An antibody Fv against a RidA family protein

The starting design was an antibody Fv whose heavy chain (HC) and light chain (LC) sat mainly on loops of the target, a RidA family protein. All structures and outcomes here reflect a computer model's judgement of the interface, and none was measured in a lab.

Target: MTKTVIHTDNAPAAIGTYSQAIKAGNTVYVSGQIPLDPKTMELVEGFEEQTVQVFENLKAVIEASGGYLHDVAKLNIFLTDLSHFAKVNEIMGRYFTQPYPARAAIGVAALPKGAQVEMDAIVVLE

Starting design: VH: QVQLVQSGAEVKKPGASVKVSCKASGYTPDFSFAHWVRQAPGQGLEWMGRIILQSGDKKYAPRLQDRVTMTRDTSTSTVYMELSSLRSEDTAVYYCARDLYYNGKWYFVWGQGTTVTVSS VL: DVVMTQSPLSLPVTLGQPASISCKSSQSVTDKRGLIYLNWFQQRPGQSPRRLIYKGSRRASGVPDRFSGSGSGTDFTLKISRVEAEDVGVYYCMQGYQIPLTFGQGTRLEIK

Folding the sequences together gives this model.
């Protein structure tokens, strides 16, 4: 199975030993996105603003792979504070329409760079 | 507490190359852009490009891209800028500047500058 | 390239009085979500630059509250409410929206 490295300047550049995404066949594995602004590599301030930035980063990587947000099969959401879940749900509604992806949301002790939210995705292209 | 230390002043002849280093001191951040910016005598600031220390991902200013090379050494937390085919108009102070995350805060720090003089 | 134009280029100010520096970009440096990619830097004589303002209006850590930034789109302003002797230097705006990142020409602030 051939693996293709996915890269775009419209999402944060990799800051460690990972790719933004890997495409294998018709499946795209998107690395965890934290709310860095791709133009500055600075963390966005504010929880809602961070959540929007994560969705924008996911969207950019997925589009660079040849997919769209409606091609997301599984979305994993990591929060440092689960009390923000309702806000994540609201914002997610701005980016997705039915049928919604499969989803998990869990609380974690910390995220990289002081982020409050991180998401990764599995995308199935047609 | 975070400090960027650059290599010392250099005098070069036209056509030579120069390589300037920039090392984080007192704390070793593992992420962020490292920008290179130069300032000719009595002139303003010119952005040359940026590199990410850990990944080596880089972007250059288009008008310099044929002559500039940016590299890094992750083991020493050092980034480098090399400018080839030097001309007298390349005489400038060369700065590195880095976005850093330390103790829950973001910082934007500049090195002390490296004077490069190109003369025959 | 996004051209950043500052005015005035020379700004003599009486100590204790306000100062205002304009920066105009040749195209918008605010994205569709309203994020502003405009920075202000200060370079004191003989020193490296330091960041004063980011995102158009946010003060960087350790910057006195007499400095403020405002504006959006293509028109931006840096204000100093009361100029102090330590404020002497050259002030640059910079856009971070489009590569190459570009600076204004600089505004030299002097005490008269």
């Amino acid at each position: 199975m051939t693996k293709t490295v996915i890269h775009t300047d419209n999402a944060p550049a990799a800051i460690g030993t990972y790719s933004q995404a890997i495409k294998a066949g018709n499946t795209v594995y998107v690395s965890g996105q934290i709310p860095l602004d791709p133009k500055t590599m600075e963390l966005v301030e504010g929880f809602e603003e961070q959540t929007v930035q994560v969705f924008e980063n996911l969207k950019a990587v997925i589009e660079a792979s040849g997919g769209y947000l409606h091609d997301v099969a599984k979305l994993n959401i990591f929060l440092t504070d689960l009390s923000h879940f309702a806000k994540v749900n609201e914002i997610m509604g701005r980016y997705f329409t039915q049928p919604y992806p499969a989803r998990a949301a869990i609380g974690v002790a910390a995220l990289p760079k002081g982020a409050q939210v991180e998401m990764d995705a599995i995308v199935v292209l047609e | 507490q975070v400090q960027l230390v650059q290599s010392g002043a250099e005098v070069k002849k036209p056509g030579a190359s120069v390589k300037v280093s920039c090392k984080a001191s007192g704390y070793t951040p593992d992420f962020s852009f490292a920008h290179w910016v130069r300032q000719a005598p009595g002139q303003g600031l010119e952005w040359m490009g940026r590199i990410i220390l850990q990944s080596g991902d880089k972007k250059y200013a288009p008008r310099l891209q044929d002559r500039v090379t940016m590299t890094r050494d992750t083991s020493t937390s050092t980034v480098y800028m090399e400018l080839s085919s030097l001309r007298s108009e390349d005489t400038a102070v060369y700065y590195c500047a880095r976005d850093l995350y330390y103790n829950g805060k973001w910082y934007f720090v500049w090195g002390q500058g490296t004077t490069v003089t190109v003369s025959s | 390239d996004v051209v950043m134009t500052q005015s005035p280029l020379s700004l003599p100010v009486t100590l204790g009085q306000p100062a205002s520096i304009s920066c105009k970009s040749s195209q918008s440096v605010t994205d569709k979500r309203g994020l502003i990619y405009l920075n202000w830097f200060q370079q004191r004589p003989g020193q490296s630059p330091r960041r004063l303002i980011y995102k158009g209006s946010r003060r960087a850590s350790g910057v006195p509250d007499r400095f403020s930034g405002s504006g959006s789109g293509t028109d931006f302003t840096l204000k100093i409410s009361r100029v102090e002797a330590e404020d002497v230097g050259v002030y640059y705006c910079m856009q971070g929206y489009q590569i190459p990142l570009t600076f204004g020409q600089g505004t030299r602030l002097e005490i008269k």

Numbering runs sequentially along each chain, and residues without HC or LC belong to the target. At the start, HC D30, HC F31, HC Y101 and HC W106 gathered around K113, while the second HC loop reached D9 and the stretch from A13 to G16. Both chains met the loop from L36 to E45, and LC R33 touched the helix carrying Q53 and E56. Each round was made from, and compared with, the best design so far, called the working design.

Round 1. HC D30→T with LC R58→Y ranked worse. The old residues had formed salt bridges with K113 and E45, respectively, and the variant could not be placed reliably on the target. Losing charge pairs is a plausible cause, though neither swap was tested alone.

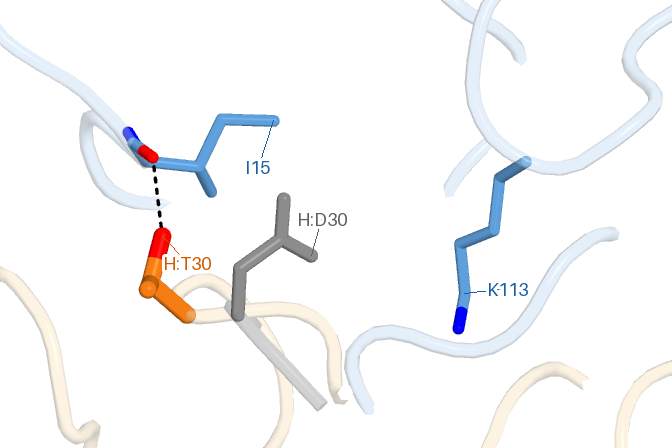
HC D30→T near target I15 and K113, with the old side chain gray, the new one orange and target residues blue. These views use one predicted model apiece and draw its polar contacts as dashes; a bond that most other predictions lack is treated as absent in the text.

Round 2. LC K55→R was predicted to impair binding. The lysine, in the second LC loop, had only grazed L43, V44 and E45, and the model found no dependable fit with arginine. Since the charge was unchanged, arginine's broader tip may have been the difficulty.

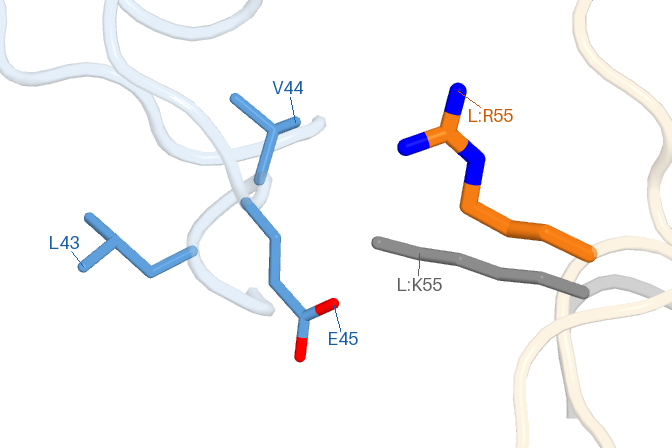
LC K55→R beside target L43, V44 and E45.

Round 3. With HC S55→M, predicted binding was weaker. The serine had hydrogen-bonded to the backbone of A14, and the variant's placement was uncertain. Methionine is longer and has no hydroxyl, so it probably suited this close approach to the backbone less well.

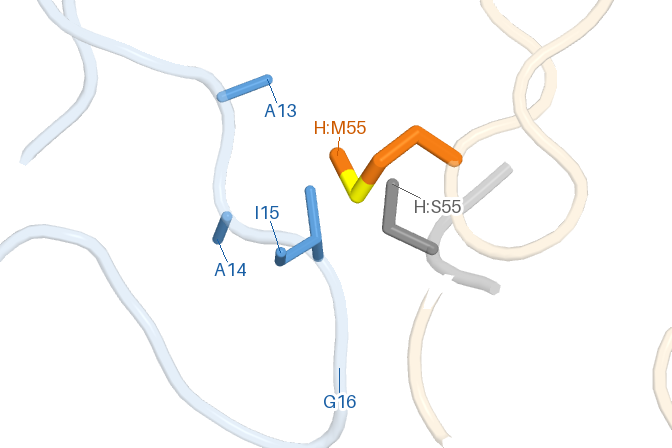
HC S55→M beside target A13, A14, I15 and G16.

Round 4. HC W106→T with LC R33→L ranked worse. The tryptophan, in the third HC loop, had lain against L36, L43 and K113, while the arginine had hydrogen-bonded to Q53 and touched E56. No trustworthy arrangement emerged. Threonine covers far less surface than tryptophan, and a leucine side chain cannot hydrogen-bond, so either loss could have mattered.

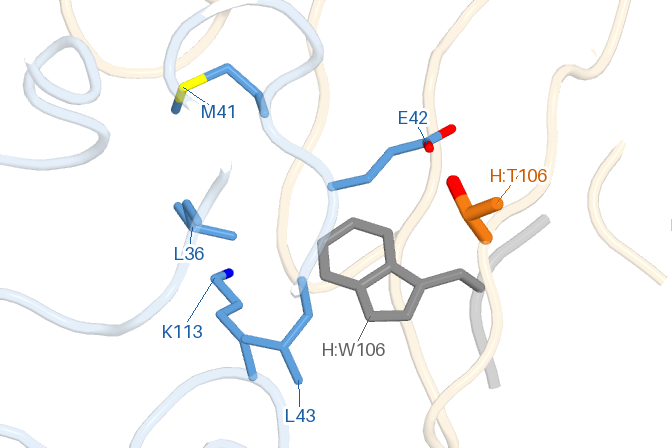
HC W106→T, laid onto the earlier design's pose, with target L36, L43 and K113.

Round 5. Pairing HC F31→Q with LC L35→Y weakened predicted binding. The phenylalanine had rested against I15 and K113, whereas the leucine had merely brushed D37 and Q53. The new contacts were unclear. A polar amide may have been a poor substitute for the ring, or the tyrosine too bulky.

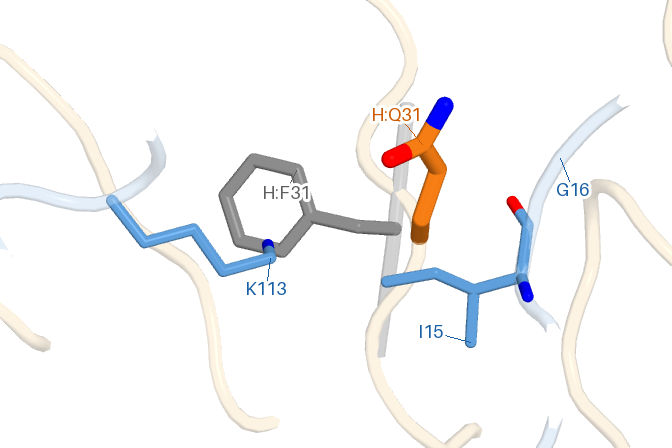
HC F31→Q near target I15, G16 and K113.

Round 6. HC F31→Y with LC Y97→Q ranked worse, leaving the start as the working design. The first swap added a hydroxyl to the ring beside I15 and K113, and the second removed a ring that had lain along K39. LC Y97 had also hydrogen-bonded to K39 through its own backbone, which glutamine could in principle still do. Without a reliable structure, the cause stayed open.

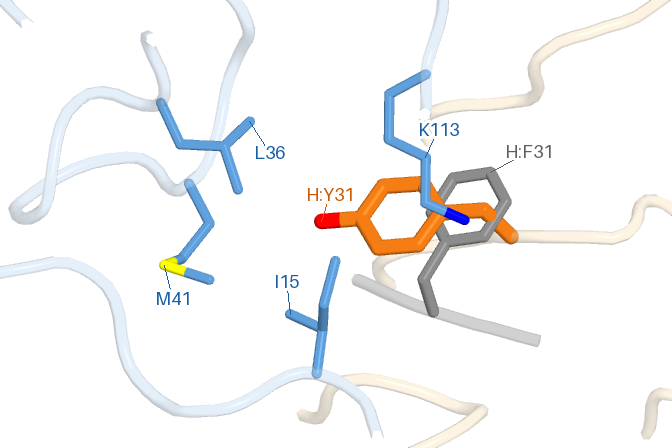
HC F31→Y among target I15, L36, M41 and K113.

Round 7. HC F33→L ranked better and entered the working design. In the first HC loop, phenylalanine had touched T40 and M41. Leucine kept only the M41 contact, but HC F31 now reached M41 too. The smaller hydrophobic side chain may have let the two settle around the methionine together.

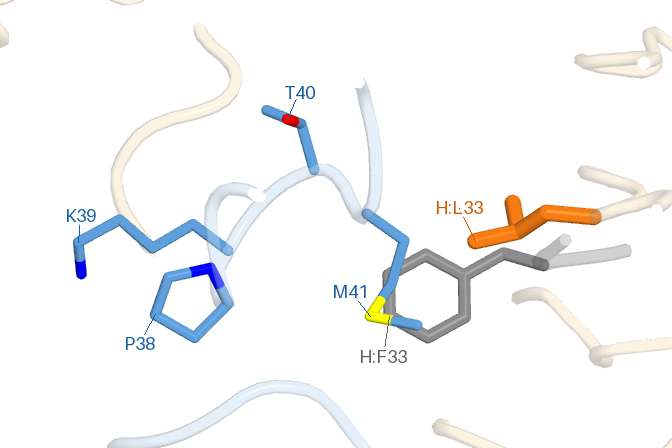
HC F33→L beside target P38, K39, T40 and M41.

Round 8. Predicted binding was far weaker with HC Y101→F and LC R33→Q. The tyrosine had leaned on K113 and hydrogen-bonded to the G114 backbone, and the arginine had engaged Q53 and E56. The model could not position this variant with confidence. The pair removed a hydroxyl and a positive charge near acidic E56, and their effects could not be separated.

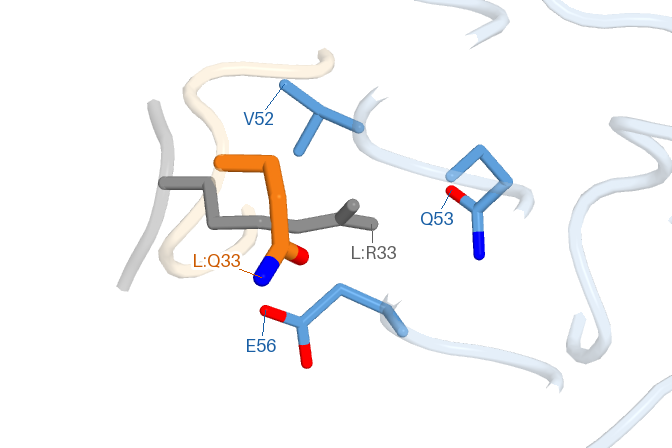
LC R33→Q near target V52, Q53 and E56.

Round 9. LC G96→V was predicted to improve binding and was carried forward. Glycine, in the third LC loop, had scarcely reached K39, whereas valine sat against T40. Elsewhere, LC K55 gained a hydrogen bond to the L43 backbone. Valine probably filled spare room beside the threonine, whose methyl group suits a nonpolar neighbour.

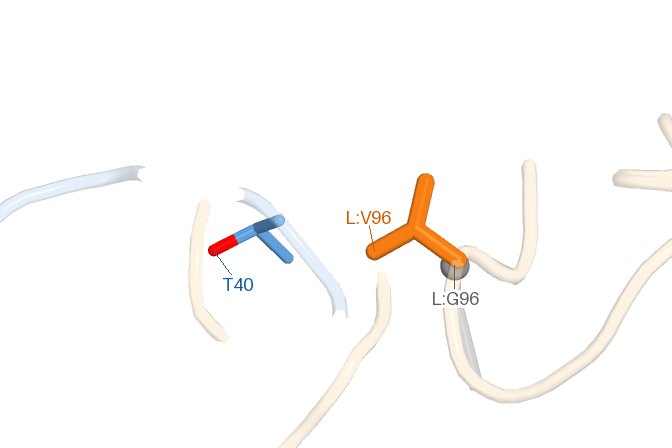
LC G96→V beside target T40.

Round 10. HC K59→H with LC K55→G ranked far worse. The HC lysine had formed a salt bridge with D9, and the LC lysine had supplied the new bond to L43. No convincing complex was predicted. Histidine is shorter and mostly uncharged, and glycine has no side chain, so both links were probably lost.

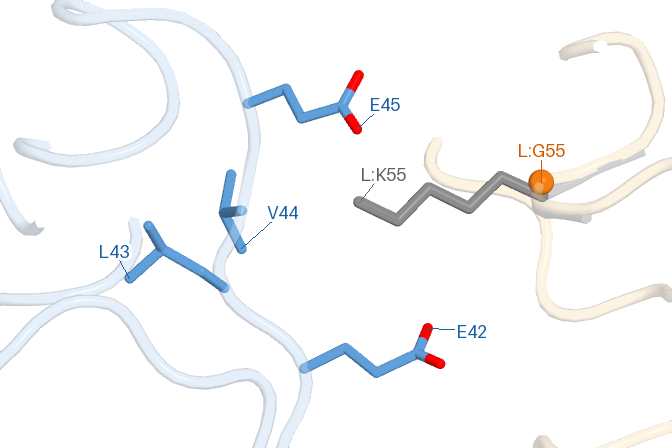
LC K55→G, laid onto the earlier design's pose, with target E42, L43, V44 and E45.

Round 11. HC I52→W was predicted to impair binding severely. In the working design, this isoleucine in the second HC loop had rested on M41. With tryptophan the binding geometry became uncertain, suggesting too little room for a large, rigid double ring.

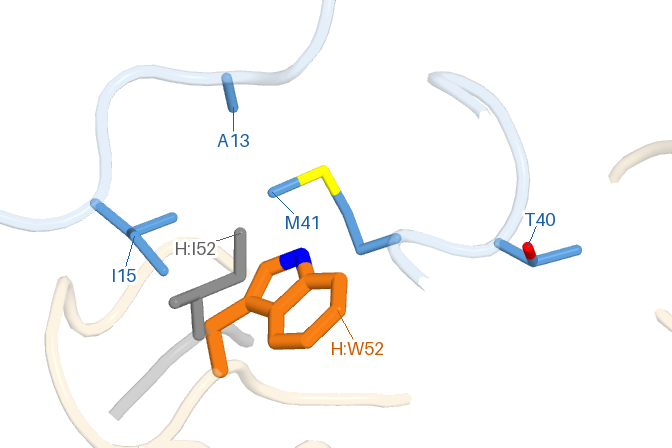
HC I52→W among target A13, I15, T40 and M41.

Round 12. HC D57→N with HC D99→L ranked far better, and both swaps joined the working design. HC D57 had touched A13, but the asparagine made no consistent contact. HC D99, in the third HC loop, had held a negative charge close to E42, whereas leucine nestled against both E42 and M41. Relief of that repulsion, with added hydrophobic contact, is the likeliest explanation, although no variant isolated either swap.

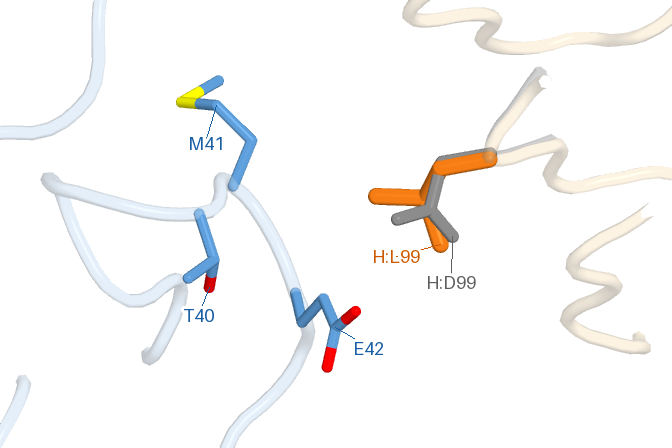
HC D99→L beside target T40, M41 and E42.

Round 13. HC Y101→H with LC V96→L left predicted binding about the same, and neither was kept. Histidine stayed against K113 without the hydrogen bond to G114, leucine kept valine's contact with T40, and HC D30 gained packing against K113. The G114 bond therefore seemed dispensable, unless the other changes compensated for it.

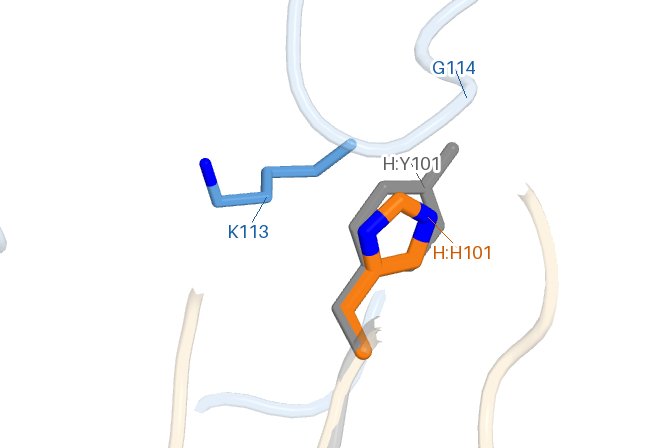
HC Y101→H beside target K113 and G114.

Round 14. LC Y37→N made predicted binding far weaker. This tyrosine in the first LC loop had hydrogen-bonded to the target's D37 and lain across D37, K39 and T40. Asparagine only skimmed those residues. Although it can form hydrogen bonds, it apparently lacked the reach and broad face of the ring.

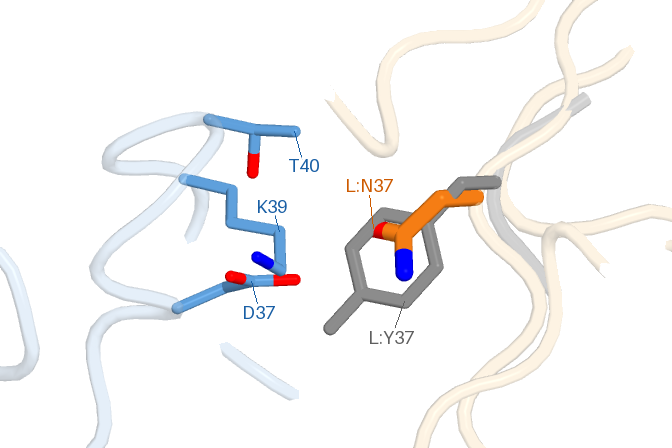
LC Y37→N beside target D37, K39 and T40.

Round 15. LC Y37→W with LC Y97→L ranked far worse. Both tyrosines had contacted K39, and the variant had no well-defined position on the target. Tryptophan is larger and lacks the hydroxyl that probably bonded to D37, while leucine offers no flat face for the lysine's long side chain. Either swap may have been responsible.

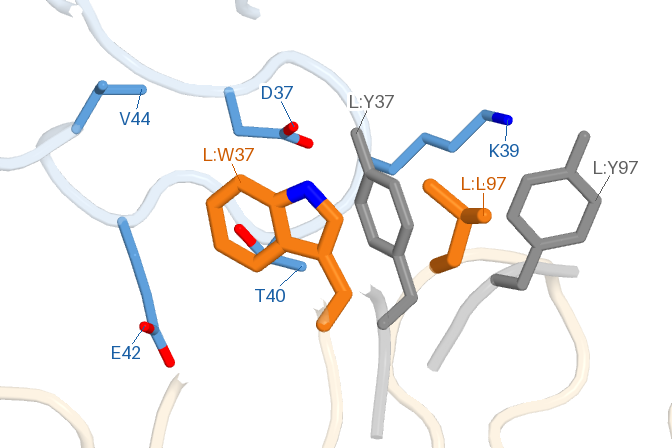
LC Y37→W and LC Y97→L near target D37, K39 and T40.

Round 16. Together, HC L33→S and HC Y101→E were predicted to impair binding greatly. The leucine had touched M41 and the tyrosine K113 and G114, but their replacements could not be located with any certainty. Glutamate might in principle pair with K113, yet both swaps gave up nonpolar surface, which perhaps mattered more.

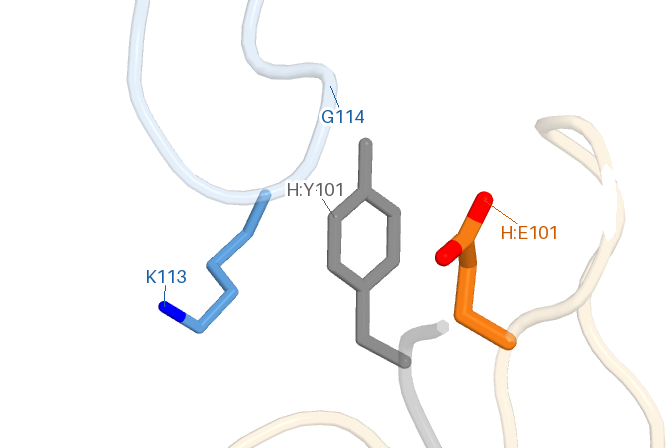
HC Y101→E, laid onto the earlier design's pose, with target K113 and G114.

Round 17. HC I52→Y with LC R58→T ranked far worse. The isoleucine by then only brushed A13, I15 and M41, and tyrosine made fuller contact with A13 and M41. Threonine, however, hardly reached E45, so the arginine's salt bridge vanished, and LC Y54 lost its hydrogen bond to E45 as well. Those losses offer a likely explanation, though round 11 suggests that bulk at HC position 52 could also have hurt.

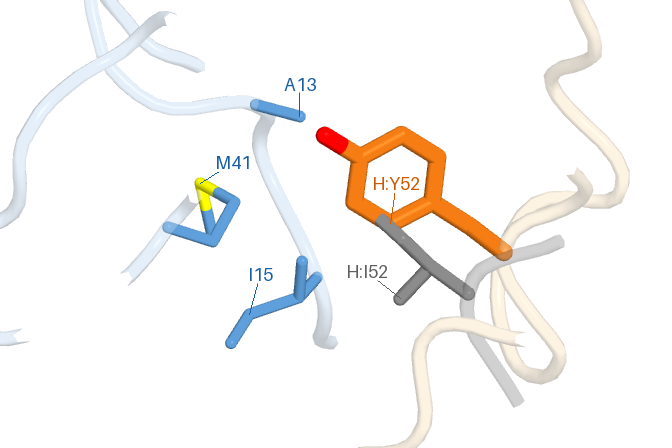
HC I52→Y near target A13, I15 and M41.

The best design overall was the working design from round 12, carrying HC F33→L, HC D57→N, HC D99→L and LC G96→V. It ranked far better than the start, and its interface was predicted with confidence.

Final design: VH: QVQLVQSGAEVKKPGASVKVSCKASGYTPDFSLAHWVRQAPGQGLEWMGRIILQSGNKKYAPRLQDRVTMTRDTSTSTVYMELSSLRSEDTAVYYCARLLYYNGKWYFVWGQGTTVTVSS VL: DVVMTQSPLSLPVTLGQPASISCKSSQSVTDKRGLIYLNWFQQRPGQSPRRLIYKGSRRASGVPDRFSGSGSGTDFTLKISRVEAEDVGVYYCMQVYQIPLTFGQGTRLEIK

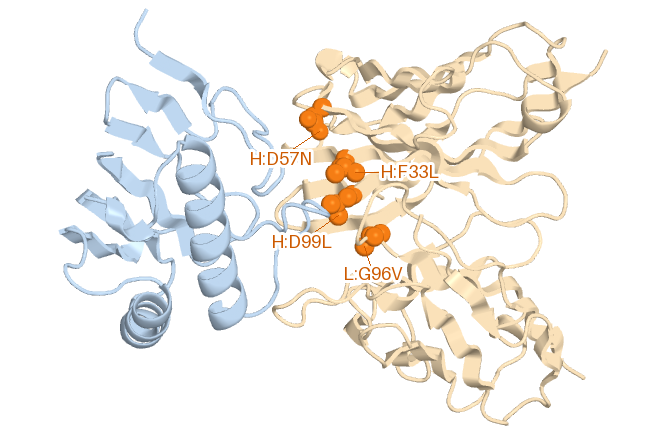
The whole final complex, with the target pale blue, the binder pale orange and side chains that differ from the start as orange spheres.

Against this target, the predictions favored modest hydrophobic side chains around T40 and M41: leucine at HC 33 and HC 99, and valine, or perhaps leucine, at LC 96. Aromatic residues carried much of the remaining interface, with HC F31, HC Y101 and HC W106 around K113, and LC Y37 and LC Y97 at K39. Of these, only LC Y37 was tested alone, and HC 101 appeared to tolerate histidine.

The predictions also favored keeping positive partners for the target's acids, namely HC K59 for D9, LC R51 for E42 and LC R58 for E45, along with LC R33 near Q53 and E56. That advice rests on paired swaps or, for LC R51, on the modelled contact alone. They argued against tryptophan at HC 52, methionine for serine at HC 55, arginine for lysine at LC 55, a short side chain at LC 37 and, probably, a negative charge facing E42.